The target is an SGNH/GDSL hydrolase family protein from an unclassified Clostridium.

Target sequence: MTVENKGCGGAFSYQINKYLDTLISSDDNLVFVLMGLNDRKRKNGMGELKANCECVVDQLIRKGKMVVLLTPTPSVHSNEYYPNRIYHTDEVVGILRDIADSKNFLLVDNYKYITEHLAKNQLVIDDVIYGEGCINDGLHPSDYVQKLIFQNLIETLQI

Starting binder sequence: MKNEIEVRVFDDDDDGYAVFKISLNGKSIRVIGSAGEAMPLVQAVLLLLMSSPDEEIREEAKEANKEIRKFYKKYKKKK

Computed backbone of the complex, before any changes:
Amino acid sequence: MTVENKGCGGAFSYQINKYLDTLISSDDNLVFVLMGLNDRKRKNGMGELKANCECVVDQLIRKGKMVVLLTPTPSVHSNEYYPNRIYHTDEVVGILRDIADSKNFLLVDNYKYITEHLAKNQLVIDDVIYGEGCINDGLHPSDYVQKLIFQNLIETLQI
Amino acid sequence: MKNEIEVRVFDDDDDGYAVFKISLNGKSIRVIGSAGEAMPLVQAVLLLLMSSPDEEIREEAKEANKEIRKFYKKYKKKK
Repeated sequence: MTVENKGCGGAFSYQINKYLDTLISSDDNLVFVLMGLNDRKRKNGMGELKANCECVVDQLIRKGKMVVLLTPTPSVHSNEYYPNRIYHTDEVVGILRDIADSKNFLLVDNYKYITEHLAKNQLVIDDVIYGEGCINDGLHPSDYVQKLIFQNLIETLQI
Repeated sequence: MKNEIEVRVFDDDDDGYAVFKISLNGKSIRVIGSAGEAMPLVQAVLLLLMSSPDEEIREEAKEANKEIRKFYKKYKKKK
């Protein structure tokens, strides 16, 4: 088991598409697909996201895989408004929702679930992303946020 | 047939992947995506697996979670 991160954001959607065959194996049955946040800093990032995500999910379906698409957790304010963001997280979410709807994929909509939960409690993501057991770097979600992701996954997949 | 949990989060010069796989009885789940977007899901799935009634799965998930926490500590120091 190896965990390594040399960059700050992970792959763009075009890289996920380019390297798809190296990311999956023939014995994968169910594939969860997450992409789009890094595309916020690319000039045609939302067009690229749409095209590449559609291509990735189409390839997975042709290979006989079950596909689940997921939206990201909400971004803390400093990340959302970092100077190199041309687009925002809600634009990414909109594209992913549209793809899931148009292709009849199951969608685990973490963005909606977490945002609505926080709003009901008069919170924003900045209030809860840091906390017990995390390293407070804005990337490692607190136990609070992890439980929301877990709950949404259970409810959406009816596990 | 071996039950296993694989968690790899890596980015070299031009790639930032998260690879997560759990294999049970010849069936597997794969998570693909950029590391920043996939890791919250991977951590949530590991939290679920740490409550598994299967001791082998619990211990694999605890070990994977420990490695992820080491990774985040190293990442914070670099930033």

Every structure and every verdict on binding below comes from a computed prediction, not a measurement.

## Step 1: F10I and Y17M

What happens when F10I and Y17M replace aromatic rings on the binder's first and second strands?

Result: The pair is predicted to be advantageous and becomes the parent sequence, on which further swaps build. Binder Tyr17 rested against target Leu23, whereas Met17 also reaches Ile16 and Tyr19. Binder Ile10 gives up the old ring's contact with target Glu4 and only grazes Thr22 and Leu23. Flexible methionine may fit this hydrophobic helix surface better, though neither swap is tested alone.

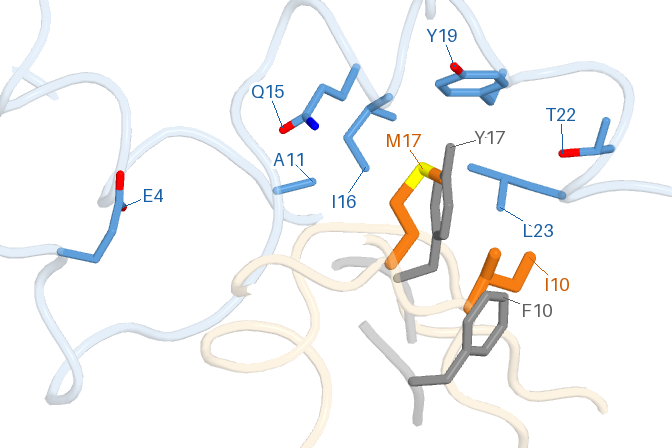
Y17M and F10I near target Ile16, Tyr19, Thr22 and Leu23, with old side chains gray, new ones orange and target residues blue. Dashes in these pictures mark polar contacts in a single prediction; the description keeps to bonds found in a majority of the models.

## Step 2: V19S

How does a small polar side chain fare on the second strand, with V19S?

Result: This swap is predicted to stabilize the complex and is kept. Binder Ser19 retains valine's contact with target Leu23 and adds a hydrogen bond to its backbone, while binder Arg8 gains one to the backbone of target Thr22. The hydroxyl probably helps by satisfying a backbone group that valine cannot.

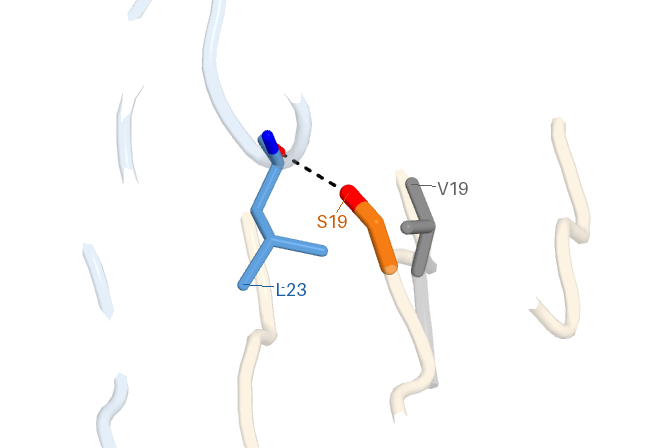
V19S beside target Leu23.

## Step 3: F71L

What does F71L do in the binder's second helix?

Result: The change is predicted to be neutral, so the parent sequence stands. Neither phenylalanine nor leucine holds a steady target contact in this comparison, which may be why exchanging them matters little.

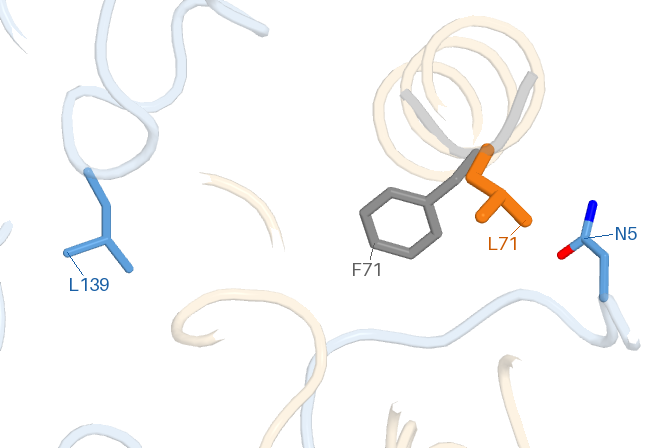
F71L with target Asn5 and Leu139.

## Step 4: S34V and A38Q

What follows from S34V on the third strand together with A38Q in the first helix?

Result: The combination is predicted to be severely damaging and is dropped. Binder Val34 keeps the backbone pairing with target Leu34 and touches Ala11 and Met35, but lacks the hydroxyl that bonded to Ala11's backbone. The larger binder Gln38 presses against target Leu34. Binder Gly16 and Gly36 also lose backbone bonds to target Ala11 and Gly9, respectively. A disturbed fit against this glycine-rich target loop is a likely cause, and either swap could contribute.

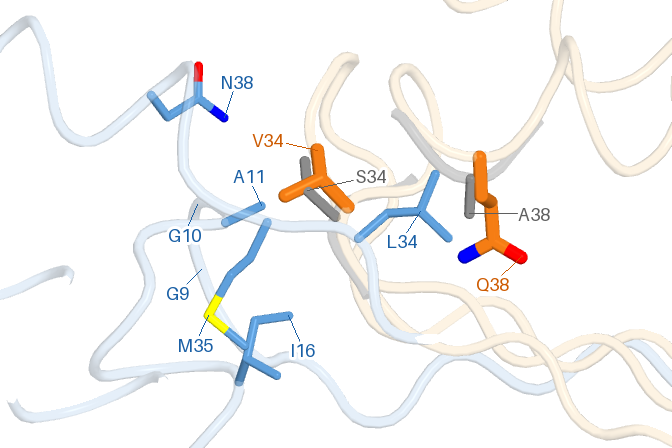
S34V and A38Q among target Gly9, Ala11, Leu34 and Met35.

## Step 5: I32M and K76Q

How does the design respond to I32M on the third strand and K76Q in the second helix?

Result: These swaps are predicted to destabilize the complex and are not kept. Binder Met32 preserves the backbone pairing but trades contact with target Ile24 for Leu20. Binder Gln76 settles against target Ile135, which lysine only brushed. Branched isoleucine may suit the strand and its hydrophobic surroundings better, but the contacts give no clear explanation.

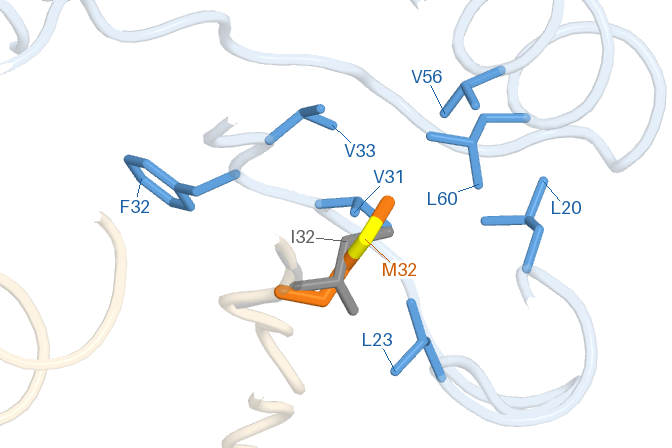
I32M among target Leu20, Leu23, Val31 and Val33.

## Step 6: P40I and A44W

What comes of adding hydrophobic bulk to the first helix with P40I and A44W?

Result: The pair is predicted to be deleterious, leaving the parent sequence unchanged. Binder Ile40 meets target Pro141 just as proline did. Binder Ala44 lay against target Ile149 and Phe150, whereas Trp44 keeps Phe150, leaves Ile149 and reaches Gln146 and Lys147. The ring may be too large for alanine's niche, although its effect is not isolated.

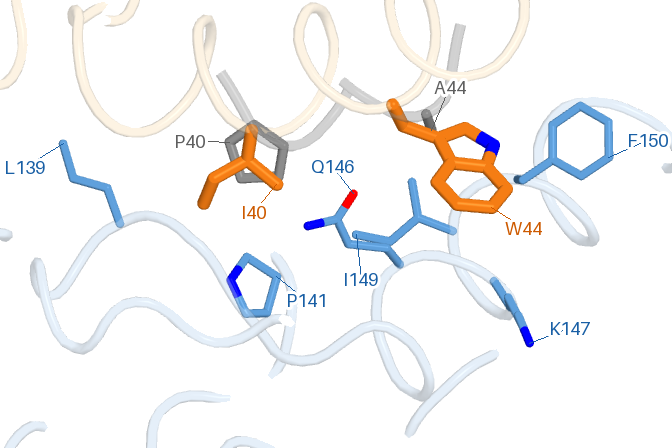
A44W and P40I with target Pro141, Gln146, Lys147, Ile149 and Phe150.

## Step 7: Y75R

What if Y75R puts a positive charge in the second helix?

Result: Arginine is predicted to be tolerated, but it is not adopted. Binder Tyr75 bonded to the backbone of target Gly7 and leaned on Leu139, while Arg75 only skims Gly9, Ile135, Asp137 and Leu139. The tyrosine's contacts therefore seem dispensable here.

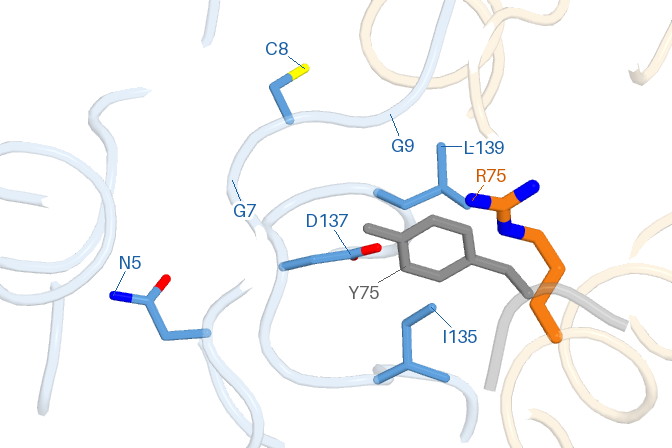
Y75R near target Gly7, Gly9, Ile135, Asp137 and Leu139.

## Step 8: G33M and S34I

How do the adjacent third-strand swaps G33M and S34I play out?

Result: They are predicted to be strongly deleterious and are discarded. In the parent sequence, Gly33 lightly touches target Ile16 and Leu34, and binder Ser34 bonds to the backbones of target Ala11 and Leu34. The variant cannot be placed reliably on the target, so its contacts are unknown. The larger side chains plausibly crowd the paired strands.

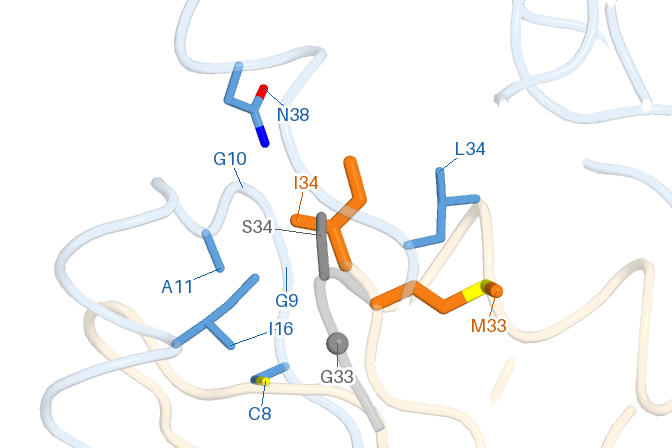
S34I and G33M with target Gly10, Ala11, Ile16 and Leu34.

## Step 9: E37K and Y72N

What is the effect of reversing a first-helix charge with E37K, alongside Y72N in the second helix?

Result: This step is predicted to destabilize the complex greatly and is rejected. Binder Glu37 hydrogen-bonded to the backbone of target Gly36 and Leu37, whereas Lys37 still touches Leu37 but bonds to Thr73 instead. A carboxylate can accept bonds from backbone amides, and lysine's amino group cannot. Binder Asn72 also loses tyrosine's hold on target Leu139 and His140, so either loss could be responsible.

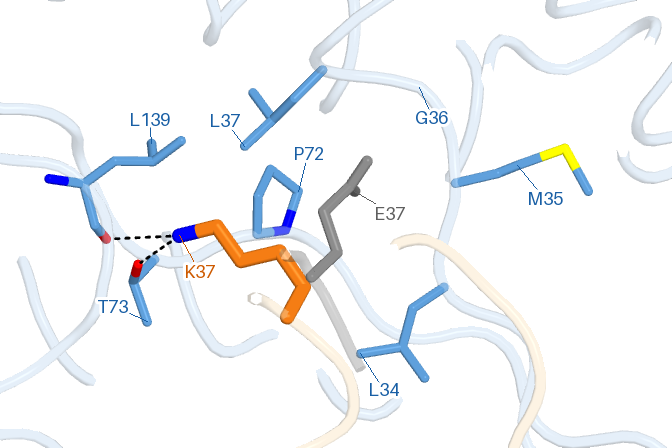
E37K among target Met35, Gly36, Leu37 and Thr73.

## Step 10: G36L

Does adding a side chain to the first helix with G36L change anything?

Result: The swap is predicted to be neutral and is not carried forward. Binder Gly36 made a backbone hydrogen bond with target Gly9, and Leu36 replaces it with packing against Cys8 and Gly9. The gain and loss may roughly cancel.

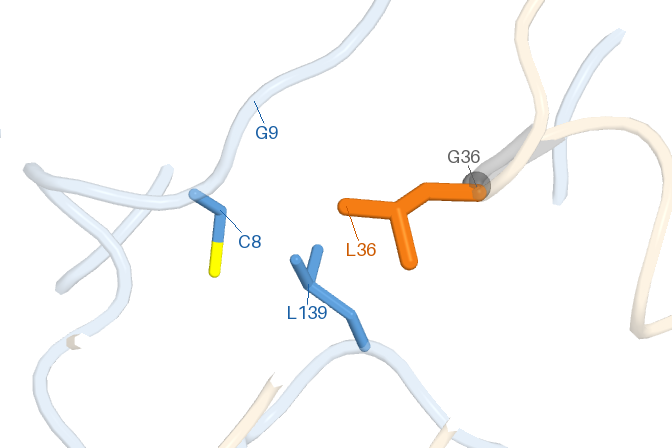
G36L beside target Cys8, Gly9 and Leu139.

## Step 11: S19L and Y75N

Where do S19L on the second strand and Y75N in the second helix lead?

Result: Together they are predicted to be very damaging, and the parent sequence stays. Binder Leu19 touches target Lys6 and Leu23 but loses serine's bond to the Leu23 backbone. Binder Asn75 has no lasting target contact, and the whole binder shifts. Since Y75R shed tyrosine's contacts without a predicted cost, position 19 is the likelier cause, though this is unproven.

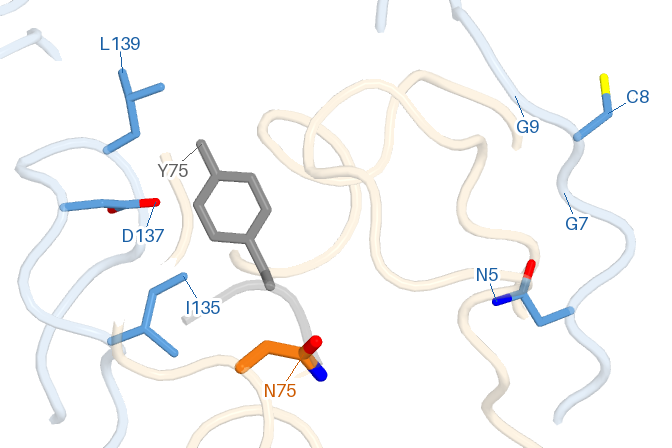
Y75N with target Gly7, Cys8 and Leu139.

## Step 12: R8V and D15N

What happens when R8V and D15N remove charges from the first and second strands?

Result: The pair is predicted to be tolerated, without displacing the parent sequence. Binder Val8 loses arginine's bond to the backbone of target Thr22. Binder Asn15 contacts target Ala11 and hydrogen-bonds to Gln15, where aspartate only grazed Gly10. One change may offset the other.

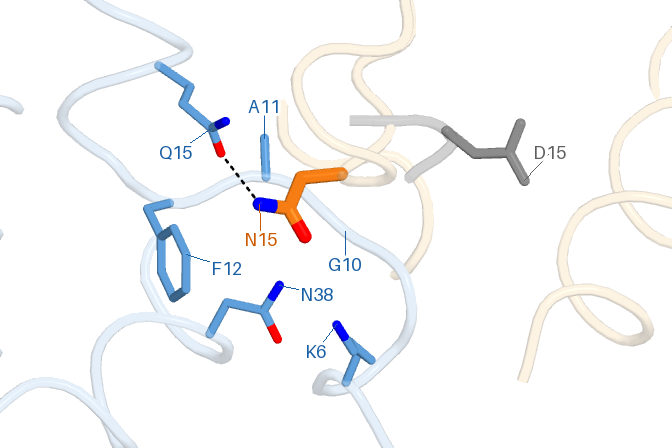
D15N near target Gly10, Ala11 and Gln15, with the old binder laid onto the new pose.

## Step 13: I32K

How does the third strand take a charge at position 32, with I32K?

Result: Lysine is predicted to be highly deleterious and is dropped. Binder Ile32 nestles among target Leu23, Ile24, Val31 and Val33, while its backbone pairs with Phe32 and Leu34. With lysine, no dependable arrangement of the complex emerges. The likely reason is the cost of burying a charge among hydrophobic side chains.

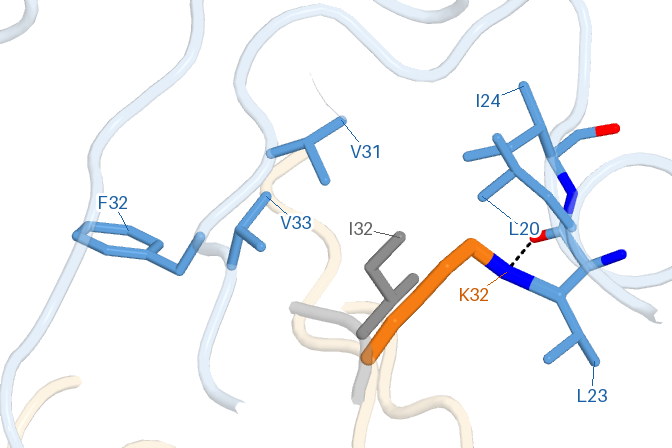
I32K among target Leu23, Ile24, Val31 and Val33.

## Step 14: D14S and S28R

What do D14S in a binder loop and S28R on the third strand bring?

Result: Their joint effect is predicted to be neutral, and neither is kept. Binder position 14 barely reaches the target with either side chain. Binder Arg28 forms a salt bridge with target Asp27, which serine only brushed, but binder Lys21 loses its bridges to target Asp27 and Asp28. The charge pairing seems to be relocated with no net gain.

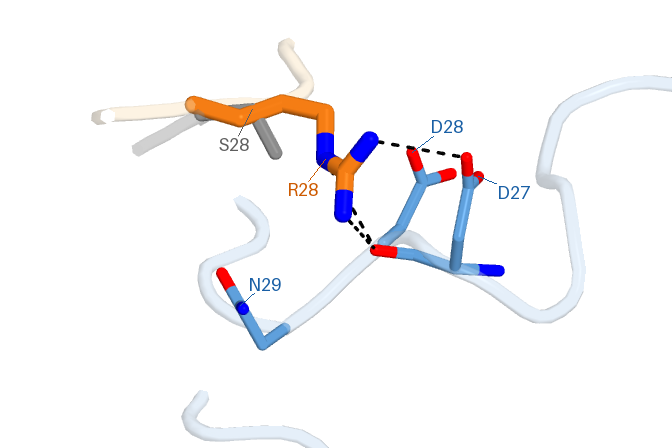
S28R beside target Asp27, Asp28 and Asn29.

## Step 15: G16E and G36D

What if glycines become acidic, through G16E on the second strand and G36D in the first helix?

Result: The combination is predicted to be beneficial, and both swaps enter the parent sequence. Binder Glu16 keeps glycine's backbone bond with target Ala11 and adds one with Gly10. Binder Asp36 exchanges a backbone bond with target Gly9 for contact with Cys8 and Gly10 and a hydrogen bond to Asn38. Binder Ile10 and Asp12 also engage the nearby target helix more closely. A better polar fit around the glycine-rich loop may explain the gain, which cannot be assigned to either swap.

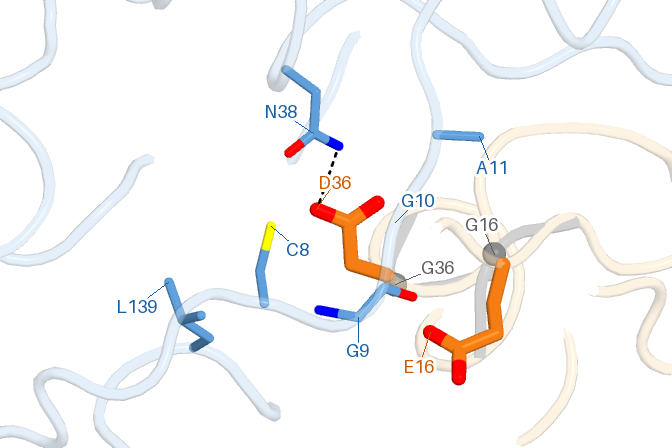
G36D and G16E with target Cys8, Gly9, Gly10, Ala11 and Asn38.

## Step 16: D15P and S34R

How do D15P on the second strand and S34R on the third affect the complex?

Result: They are predicted to destabilize it sharply and are discarded. Binder Pro15 loses the contacts with target Ala11 and Gln15 that aspartate makes in the current parent sequence. Binder Arg34 still bonds to target Asn38, but serine's bond to Ala11 and backbone pairing with Leu34 vanish as the binder moves. Arginine may be too bulky here, and proline, lacking an amide hydrogen, often disrupts strands.

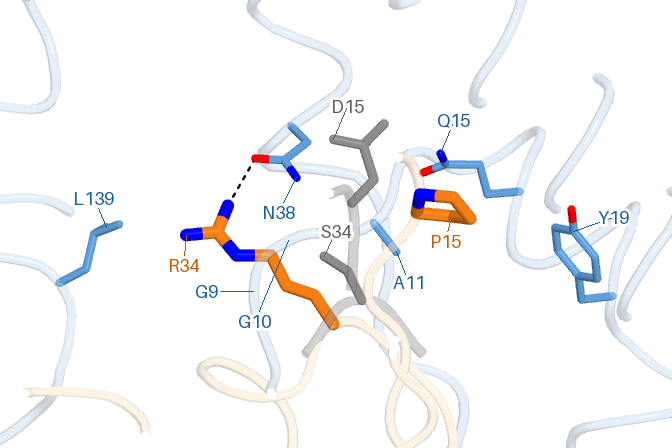
S34R and D15P near target Gly10, Ala11, Gln15 and Asn38.

## Step 17: P40N and L48I

What comes of P40N and L48I, both in the first helix?

Result: This pair is predicted to be advantageous and is carried forward. Binder position 40 still meets target Pro141, and position 48 still meets target Phe150. Elsewhere, binder Asp15 gains contact with target Phe12, while binder Asp36 lets go of target Gly10 and Asn38. These contacts do not explain the gain, though removing proline may relax the helix.

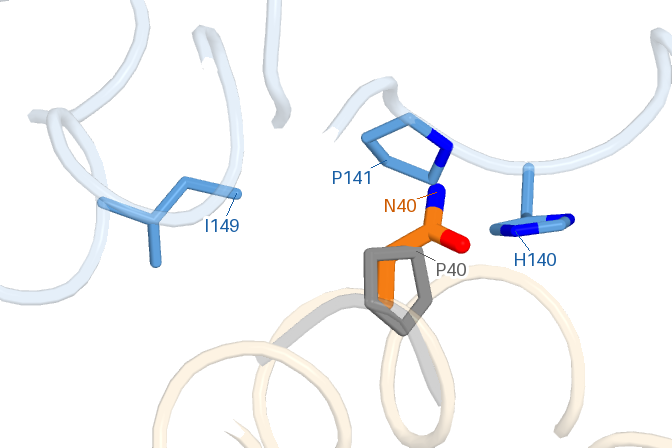
P40N beside target His140, Pro141 and Ile149.

## Step 18: K21Q and Q43R

What happens when K21Q takes a positive charge off the second strand and Q43R adds one to the first helix?

Result: The exchange is predicted to be damaging and is not kept. Binder Gln21 loses lysine's salt bridges with target Asp27 and Asp28. Binder Arg43 retains contact with target His140 and Gln146, adding a hydrogen bond to His140 and a salt bridge with Asp143. The new bonds apparently fail to compensate, although the swaps are not tested separately.

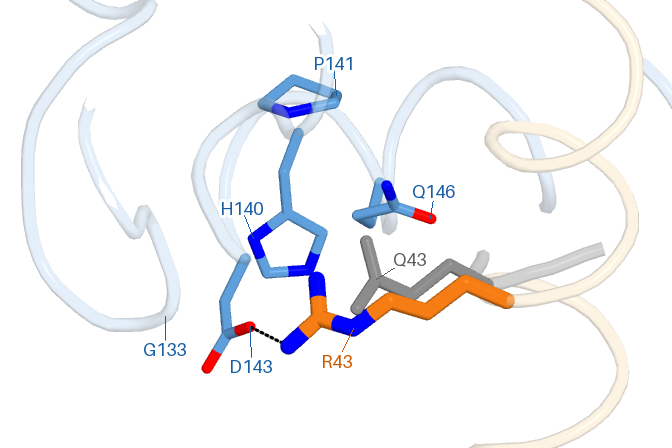
Q43R with target His140, Asp143 and Gln146.

## The resulting design

The best design is the one from step 17, carrying F10I, G16E, Y17M, V19S, G36D, P40N and L48I. Together these swaps are predicted to be strongly advantageous over the start, and the interface is modelled with confidence.

Final binder sequence: MKNEIEVRVIDDDDDEMASFKISLNGKSIRVIGSADEAMNLVQAVLLILMSSPDEEIREEAKEANKEIRKFYKKYKKKK

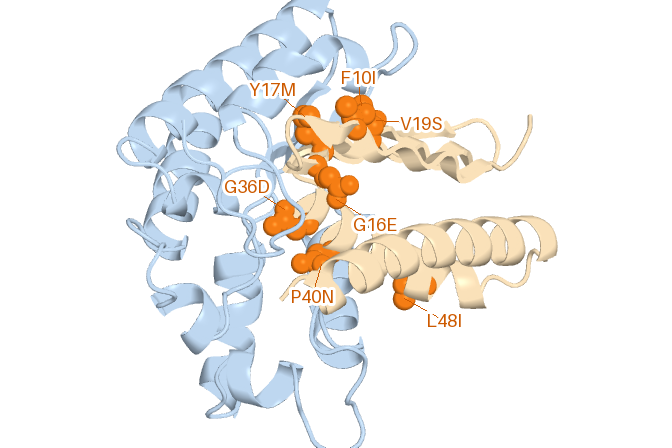
The whole final complex, with the target pale blue, the binder pale orange and side chains that differ from the start as orange spheres.

## What does this target want from a binder?

The predictions favor a binder strand whose backbone, at positions 30, 32 and 34, pairs with target Leu30, Phe32 and Leu34. Binder position 32 does best with hydrophobic isoleucine. Position 34 appears to need small, polar serine: every replacement is predicted to be very damaging, though each comes with a second swap.

On the neighboring binder strand, the favored design has Glu16 bonding through its backbone to the target's glycine-rich loop, Met17 covering the hydrophobic helix surface, Ser19 bonding to the backbone of target Leu23, and Lys21 facing target Asp27 and Asp28. In the binder's first helix, acidic Glu37 meets the backbone of target Gly36 and Leu37, while binder Leu41, small Ala44 and Ile48 supply hydrophobic contact. Binder positions 36, 71 and 75 each tolerate the single swap tried there.

The predictions argue most directly against lysine at binder position 32. From paired swaps, they also caution against bulk at 19, 33, 34 and 44, reversing the charge at 37, and giving up the charge at 21 or the ring at 72.